Q: The target is a tetratricopeptide repeat protein from Prolixibacter, possibly just one domain of it.

Target sequence: MNEKLTKAKEAYERGELEEVFSILNNDEINELDSTVNMLLGMSYYKMQEWGKALNCFNAVVSVEPENKNAKGYIDMIQNILKFYHKDRYNP

Starting minibinder: QKLREKYIRPIPGISYEELKKELSDEQLKIFDEKAKETGTDPEKLDAIPLFYIYDDENDEEPKEIIVQYLDANGEVVSVELPPQ

The predicted pose of the binder on its target:
Amino acid sequence: MNEKLTKAKEAYERGELEEVFSILNNDEINELDSTVNMLLGMSYYKMQEWGKALNCFNAVVSVEPENKNAKGYIDMIQNILKFYHKDRYNP
Amino acid sequence: QKLREKYIRPIPGISYEELKKELSDEQLKIFDEKAKETGTDPEKLDAIPLFYIYDDENDEEPKEIIVQYLDANGEVVSVELPPQ
């Protein structure tokens, strides 16, 4: 677990998002782990997968209600979705 | 009372290094000063959404540019930047 999290964190910092998903989206990873969900959510955020990112960050907040970083990401995504739905270039 | 509809082009999830490529020197200076004012090291920021906001979809220049980040307390900060 800790070794995989370290490698996933390093991959995220390099911008290698497919590697992050390869490490974390498998049967051996606890899908309720808040550190896992933070990394997945941040990776989905960079991919503009807003629904998936929200699912991850909401899972973090459900376990860690005081996690300000997760709440901050949720707020930023909600702002993006608010403006994005008013944006005509979005097919 | 309905708000006026705006056209928005987001560039979400960019790093500070990518933001530096996107912004002019003057815009970046304003952003960096705001980040430091709120106790945030701008060079450590990642996942920085940038919004180009237009009054008309056919305008070549934005009317408003907004950049957001999480400060040291986890609060979302919005920085309004002058157009390029």

All structures and binding effects discussed here are computed, not measured.

Does changing the binder by I8L/G13S help or hurt?

A: Neither, by prediction. The binder finds no reliable position on the target with or without these strand and loop changes, so there are no contacts to compare. The starting design remains the baseline.

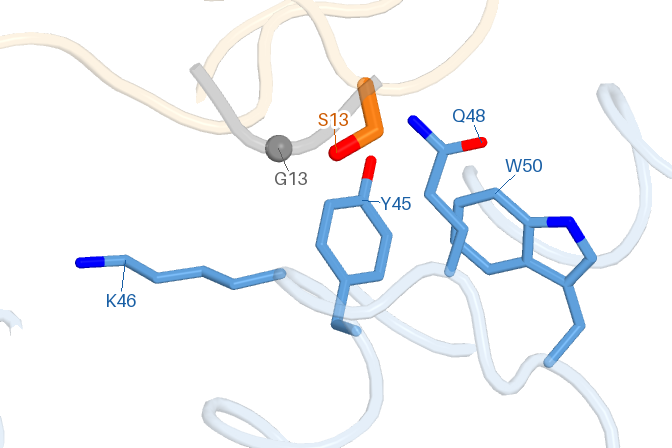
G13S near target Y45, K46, Q48 and W50, with the old side chain gray, the new one orange and target residues blue. Throughout, dashed lines are the polar contacts of just the one model drawn; the description keeps to bonds found in a majority of the models.

Q: Could E57R/L70R boost predicted binding?

A: No, it is predicted to reduce binding, so both are dropped. They add positive charge to a binder loop and the third strand, but neither design docks convincingly, leaving the decline unexplained.

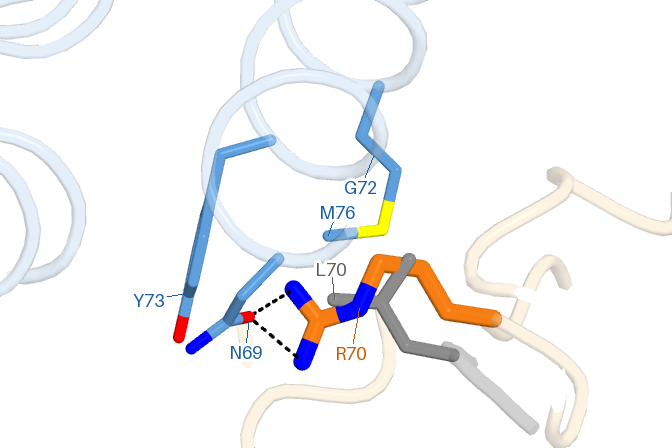
L70R with target N69, G72, Y73 and M76.

Q: Is P10F/F51N beneficial, detrimental or neutral?

A: Detrimental, as modelled, and not kept. The binder's first strand gains an aromatic ring and its second loses one. Its placement is still uncertain, so contacts cannot say which change matters.

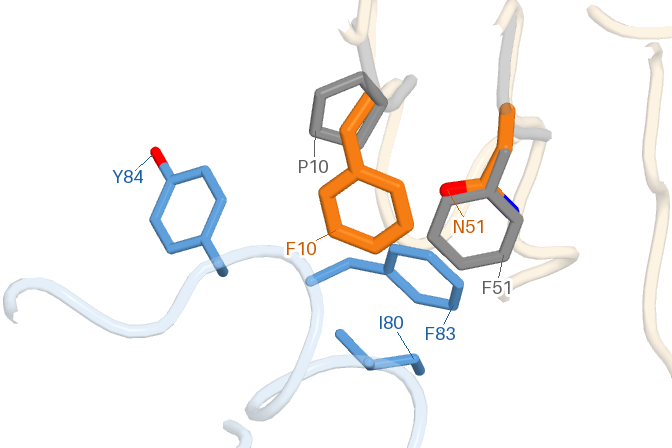
P10F/F51N, the old binder overlaid on the new pose, with target I80, F83 and Y84.

Q: Should I expect A47G/E57D to boost binding?

A: No, expect about the same. Shortening these two binder loop residues leaves the docking unresolved, and the starting design stays.

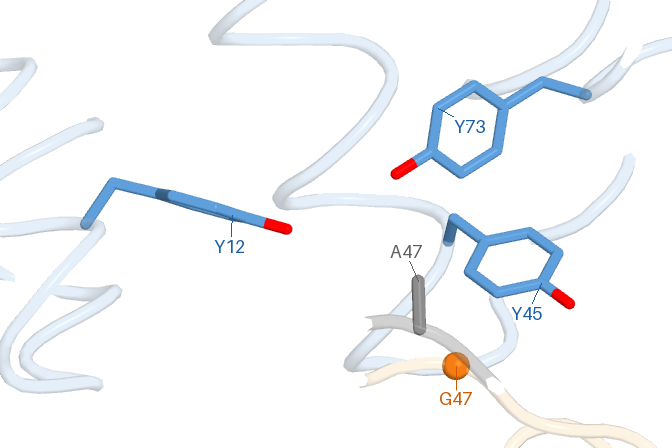
A47G with target Y12, Y45 and Y73.

Q: Does P10I/I14L compromise recognition of the target?

A: No, predicted recognition improves, and this candidate becomes the baseline. The binder now settles into a definite position. Its I10, in the first strand, lies against target F83 and Y84, while its loop residue L14 only grazes target K46. Isoleucine suits both a strand and an aromatic surface, making it the more plausible contributor, though the changes are not tested separately.

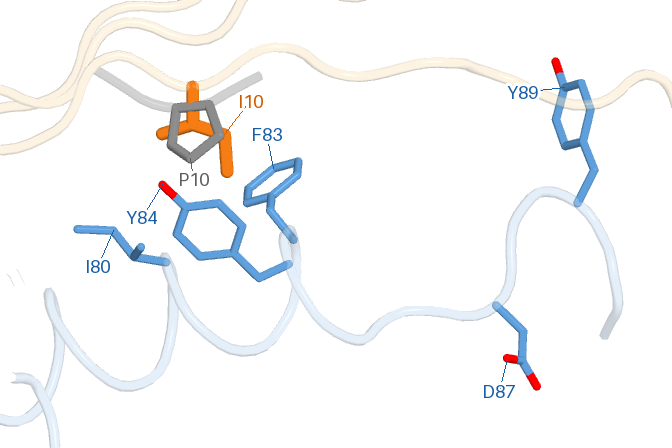
P10I with target I80, F83, Y84, D87 and Y89.

Q: Does Y7G/A47E make the binder less effective?

A: Yes, far less in the prediction, so the baseline stands. The candidate no longer docks reliably. Binder Y7 has no lasting target contact to lose, but binder A47 nestles against target Y45 and Y73, with a backbone hydrogen bond to Y45. A longer, charged glutamate may fit badly there, and glycine could also loosen the first strand.

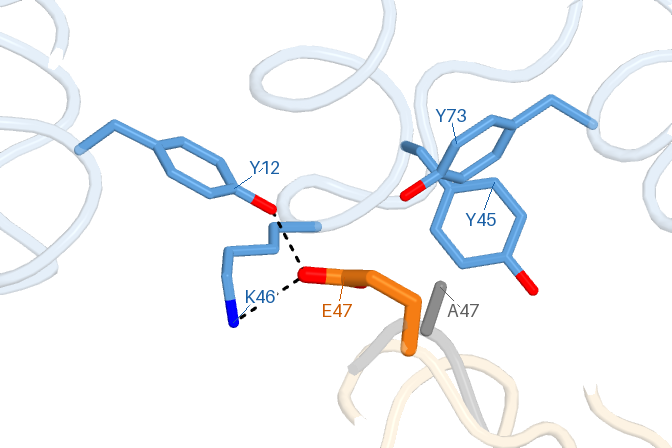
A47E with target Y12, Y45, K46 and Y73.

Q: Does K6Y help or hurt?

A: Neither, computationally. The binder's loop lysine has no persistent partner, whereas tyrosine rests against target K86. That added contact brings no evident benefit, and the change is not carried forward.

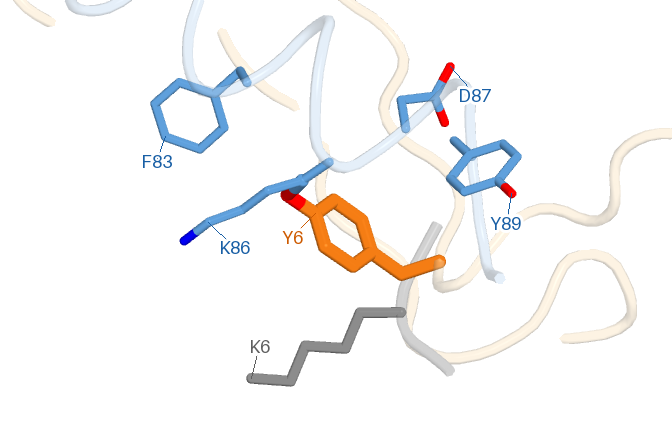
K6Y with target F83, K86, D87 and Y89.

Q: Could I10L/A72P strengthen modelled binding?

A: No, it is expected to weaken it, and the baseline holds. Binder L10 touches target I80 and F83 instead of F83 and Y84, while binder position 72 has no steady contact either way. The binder shifts: its D46 gains packing with target K46 and its V76 with target G72, but its G13, A47 and Q68 lose contacts with target K46, Y73 and M76 respectively. Leucine's different branching may reseat the strand, although the proline could contribute.

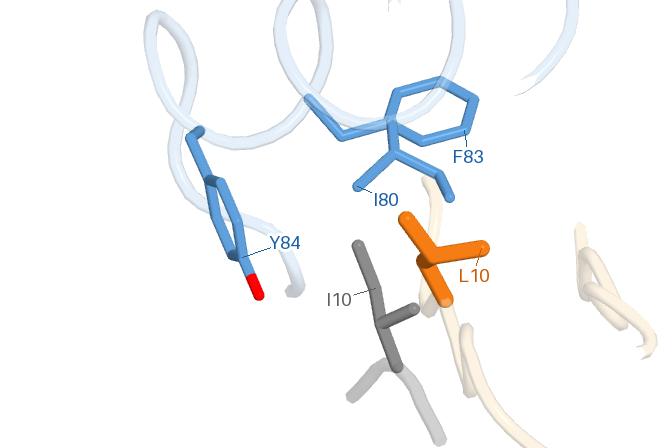
I10L with target I80, F83 and Y84.

Q: Which label fits D46S/F51L: beneficial, detrimental or neutral?

A: Detrimental, by prediction, so it is set aside. Binder D46, in a loop, forms a salt bridge with target K46 and both hydrogen-bonds to and leans on target Y12. The short, uncharged serine keeps none of this. Binder L51 still meets target F83, as the phenylalanine does.

The binder also moves, gaining contacts with target Y84, Q48 and K46 while losing packing against W50, Y45 and M76. Losing the aspartate's partners is a plausible cause, but the smaller residue at 51 may share the blame.

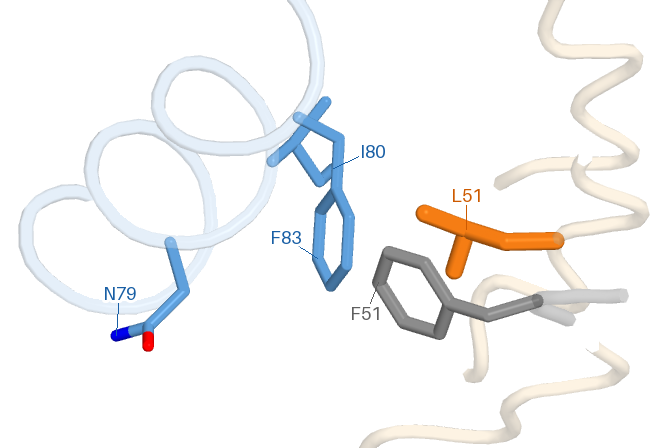
F51L with target N79, I80 and F83.

Q: Should I expect a boost from Y7D?

A: No, expect essentially no change. Neither residue at this position in the binder's first strand holds on to the target, which probably explains the tolerance. The baseline keeps its tyrosine.

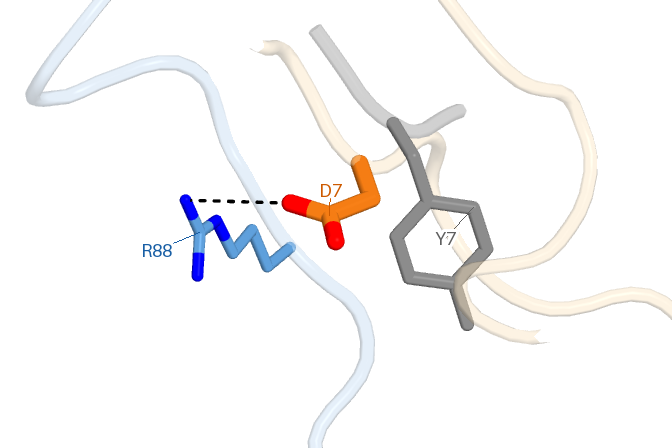
Y7D with target R88.

Q: Does G13Y compromise recognition?

A: Yes, modelled recognition suffers, so glycine stays. Binder G13 makes a backbone hydrogen bond to target K46, whereas tyrosine finds no stable contact. Binder A47 also loses its backbone bond to target Y45, and binder Q68 its packing on target M76. New contacts with target I80 and G72 apparently do not compensate. In this docked arrangement, the loop may need glycine's compactness or flexibility.

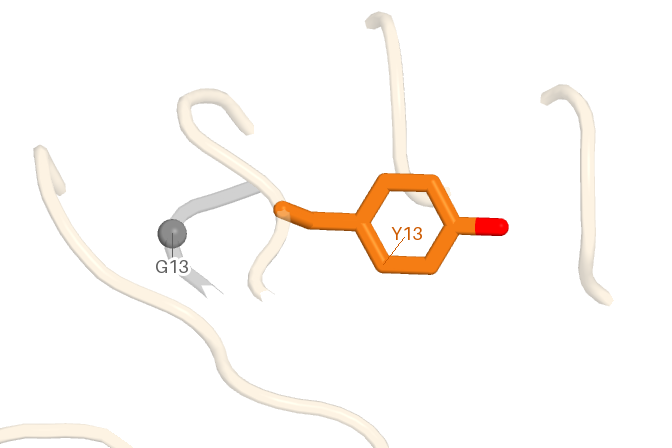
G13Y, with the old binder overlaid on the new pose and no target residue near enough to draw.

Q: Does G13A/Q68Y leave the binder less effective?

A: Yes, it is predicted to, and both are discarded. The candidate has no dependable placement. In the baseline, binder G13 bonds to target K46, and binder Q68, on the third strand, lies against target M76 and hydrogen-bonds to target N79. Either a methyl group in the loop or a bulky ring on the strand could disturb that fit.

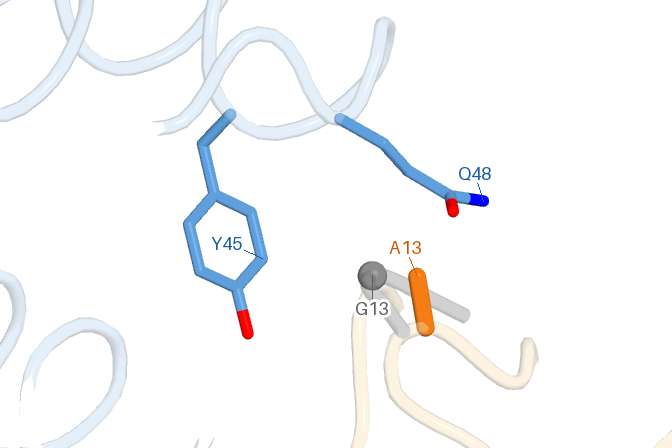
G13A with target Y45 and Q48.

Q: Does I8V/A47N help or hurt?

A: It helps, in the prediction, and becomes the new baseline. Binder V8 keeps isoleucine's contact with target F83. Binder N47 retains alanine's backbone bond to target Y45 and its packing against Y45 and Y73, then adds hydrogen bonds to target Y12, K46 and Y73, plus packing against K46. Binder F51 also reaches target I80.

A small amide that both donates and accepts hydrogen bonds suits this tyrosine-lined site. It probably drives the gain, though valine's share is not isolated.

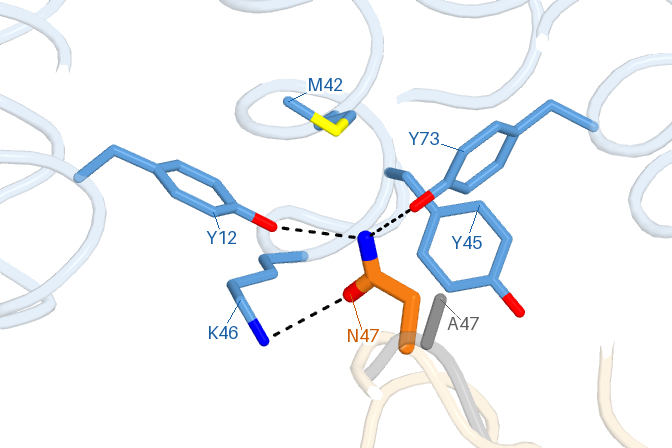
A47N with target Y12, M42, Y45, K46 and Y73.

Q: Could D46N/L70V improve computed binding?

A: No, it is predicted to reduce binding sharply, so the baseline is unchanged. Binder N46 hydrogen-bonds to target K46 but lacks aspartate's salt bridge and its bond to target Y12. Neighboring binder N47 stops packing against K46. On the third strand, binder V70 still touches target G72 and M76 but, unlike leucine, misses Y73. Both the lost charge and the shorter side chain could matter.

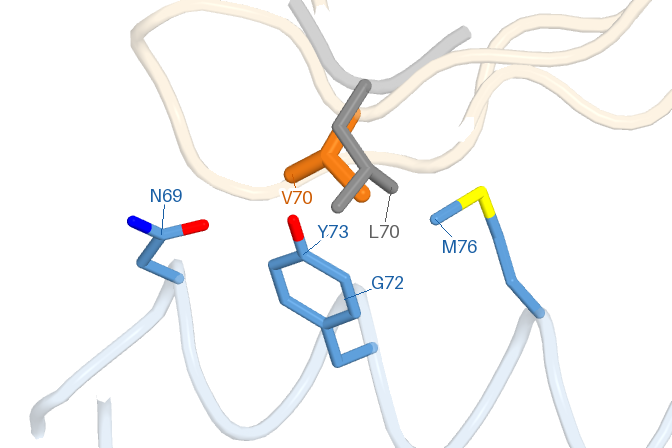
L70V with target N69, G72, Y73 and M76.

Q: Would you call L70I/G74E beneficial, detrimental or neutral?

A: Detrimental, as computed, and neither is adopted. Binder I70 keeps leucine's partners, target G72, Y73 and M76. On the fourth strand, binder G74 only brushes target K68 and G72, while glutamate presses against K68 and N69. Binder E75 even gains a salt bridge to target K68. These contacts do not explain the decline; isoleucine's shape or strain from replacing glycine might.

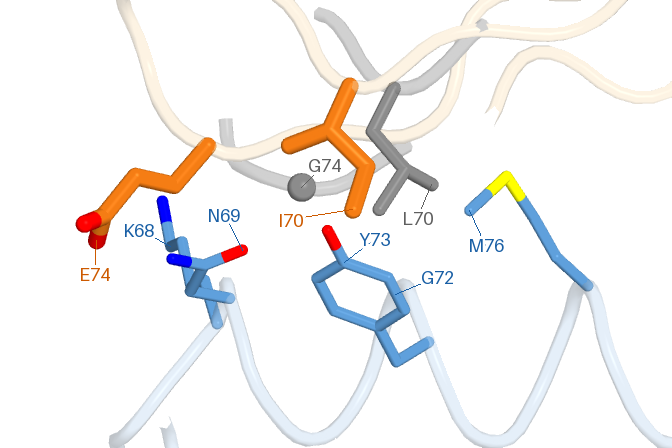
L70I/G74E with target K68, N69, G72, Y73 and M76.

Q: Should I expect N47Y to raise affinity?

A: No, expect a steep decline, so asparagine stays. With this change alone, the binder loses its well-defined position. A tyrosine ring is probably too large for the place where binder N47 hydrogen-bonds to target Y12, Y45, K46 and Y73.

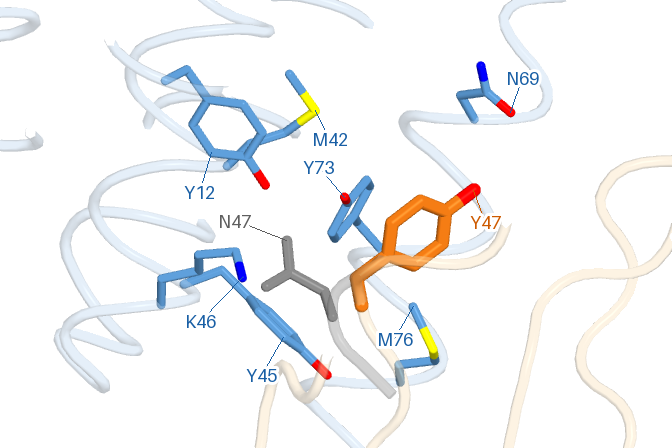
N47Y with target Y12, M42, Y45, K46, N69, Y73 and M76.

Q: Is recognition compromised by G13L/F51W?

A: Yes, severely in the prediction, and the baseline is retained. No trustworthy docking remains. In the baseline, binder G13 just skims target Y45 and K46, and binder F51 sits against target I80 and F83. Both replacements add bulk, so crowding at either site is plausible.

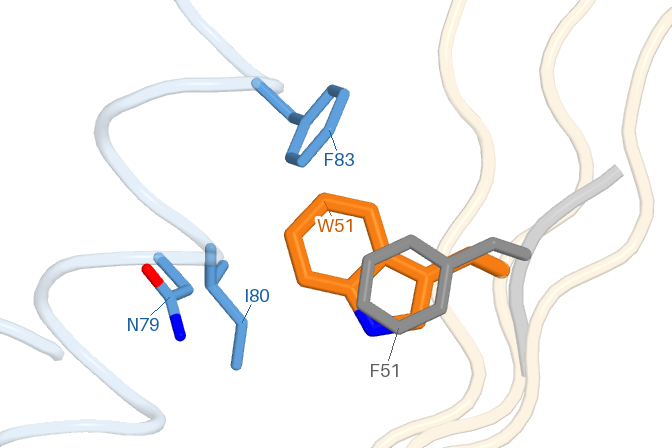
F51W with target N79, I80 and F83.

Q: Does K6L/N47Q render the binder less effective?

A: Yes, modelled binding falls greatly, and neither is kept. The binder's placement again becomes uncertain. Its K6 only grazes target D87, and that position tolerated tyrosine earlier, so suspicion falls on glutamine. It has asparagine's amide, but an extra methylene may carry that group past target Y12, K46 and Y73.

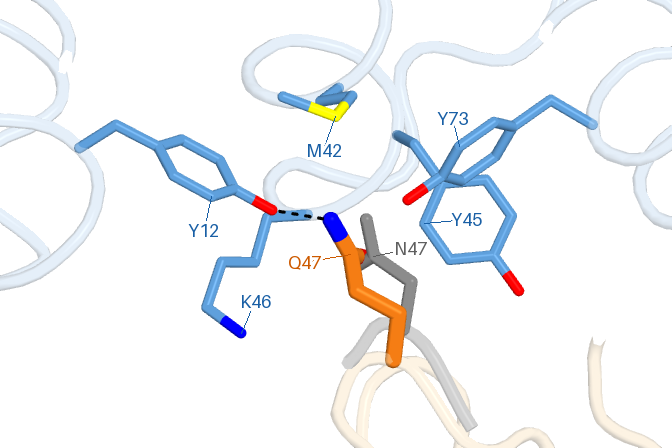
N47Q with target Y12, M42, Y45, K46 and Y73.

Q: Does Q68K help or hurt?

A: It is predicted to help, and it is carried forward. Like glutamine, binder K68 lies against target M76 and hydrogen-bonds to target N79, but it also packs against N79. Lysine's long hydrocarbon stem probably covers this helix surface better while its tip preserves the polar contact.

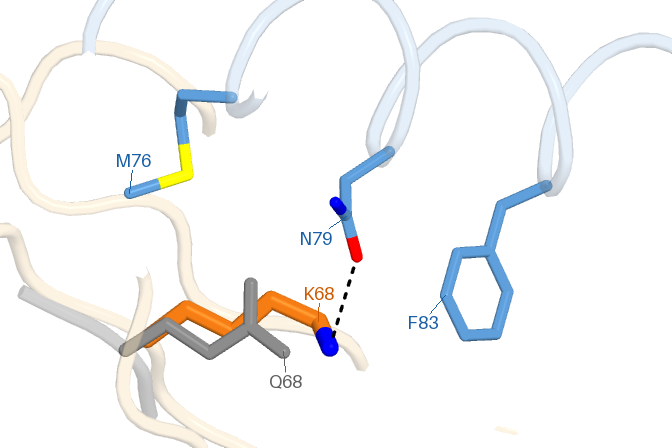
Q68K with target M76, N79 and F83.

Q: Which design is best overall?

A: That last candidate, which carries I8V/P10I/I14L/A47N/Q68K. It is predicted to bind far better than the starting design, with a confidently modelled interface.

Final sequence: QKLREKYVRIIPGLSYEELKKELSDEQLKIFDEKAKETGTDPEKLDNIPLFYIYDDENDEEPKEIIVKYLDANGEVVSVELPPQ

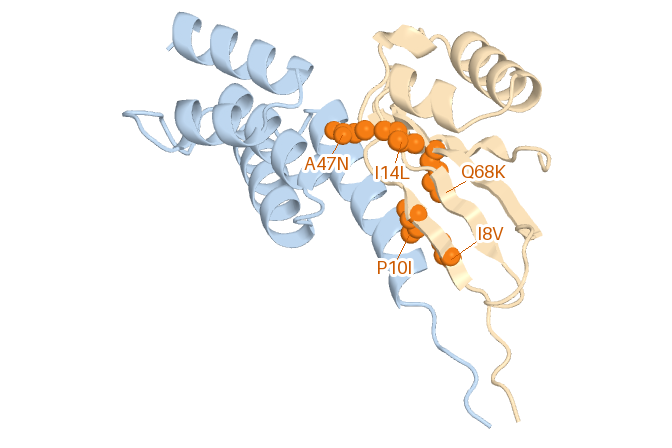
The whole final complex, with the target pale blue, the binder pale orange and side chains that differ from the start as orange spheres.

Q: What does this target want from a binder?

A: The predictions favor hydrophobic cover along the target's helical surface from G72 to Y84. Binder V8, I10, F51 and I53 gather around target F83, with I10 reaching Y84 and F51 reaching I80. Binder P49, L70 and V76 share target M76, and L70 extends to G72 and Y73. A long side chain with a polar tip, lysine at binder 68, suits target M76 and N79.

They also favor short polar residues around target Y12, Y45, K46 and Y73: a negatively charged aspartate at binder 46 and an asparagine at 47. Nearby, binder P12 and G13 make backbone hydrogen bonds to target Y45 and K46, and P12 rests against Q48 and W50.

The clearest thing to avoid is bulk at binder 13 and 47, where tyrosine alone lowers predicted binding. Candidates that lose the charge at 46, put glutamate or glutamine at 47, or replace I10, F51 or L70 also fare worse, though always alongside another change. Binder positions 6 and 7 look more tolerant, and an added contact does not by itself mean better predicted binding.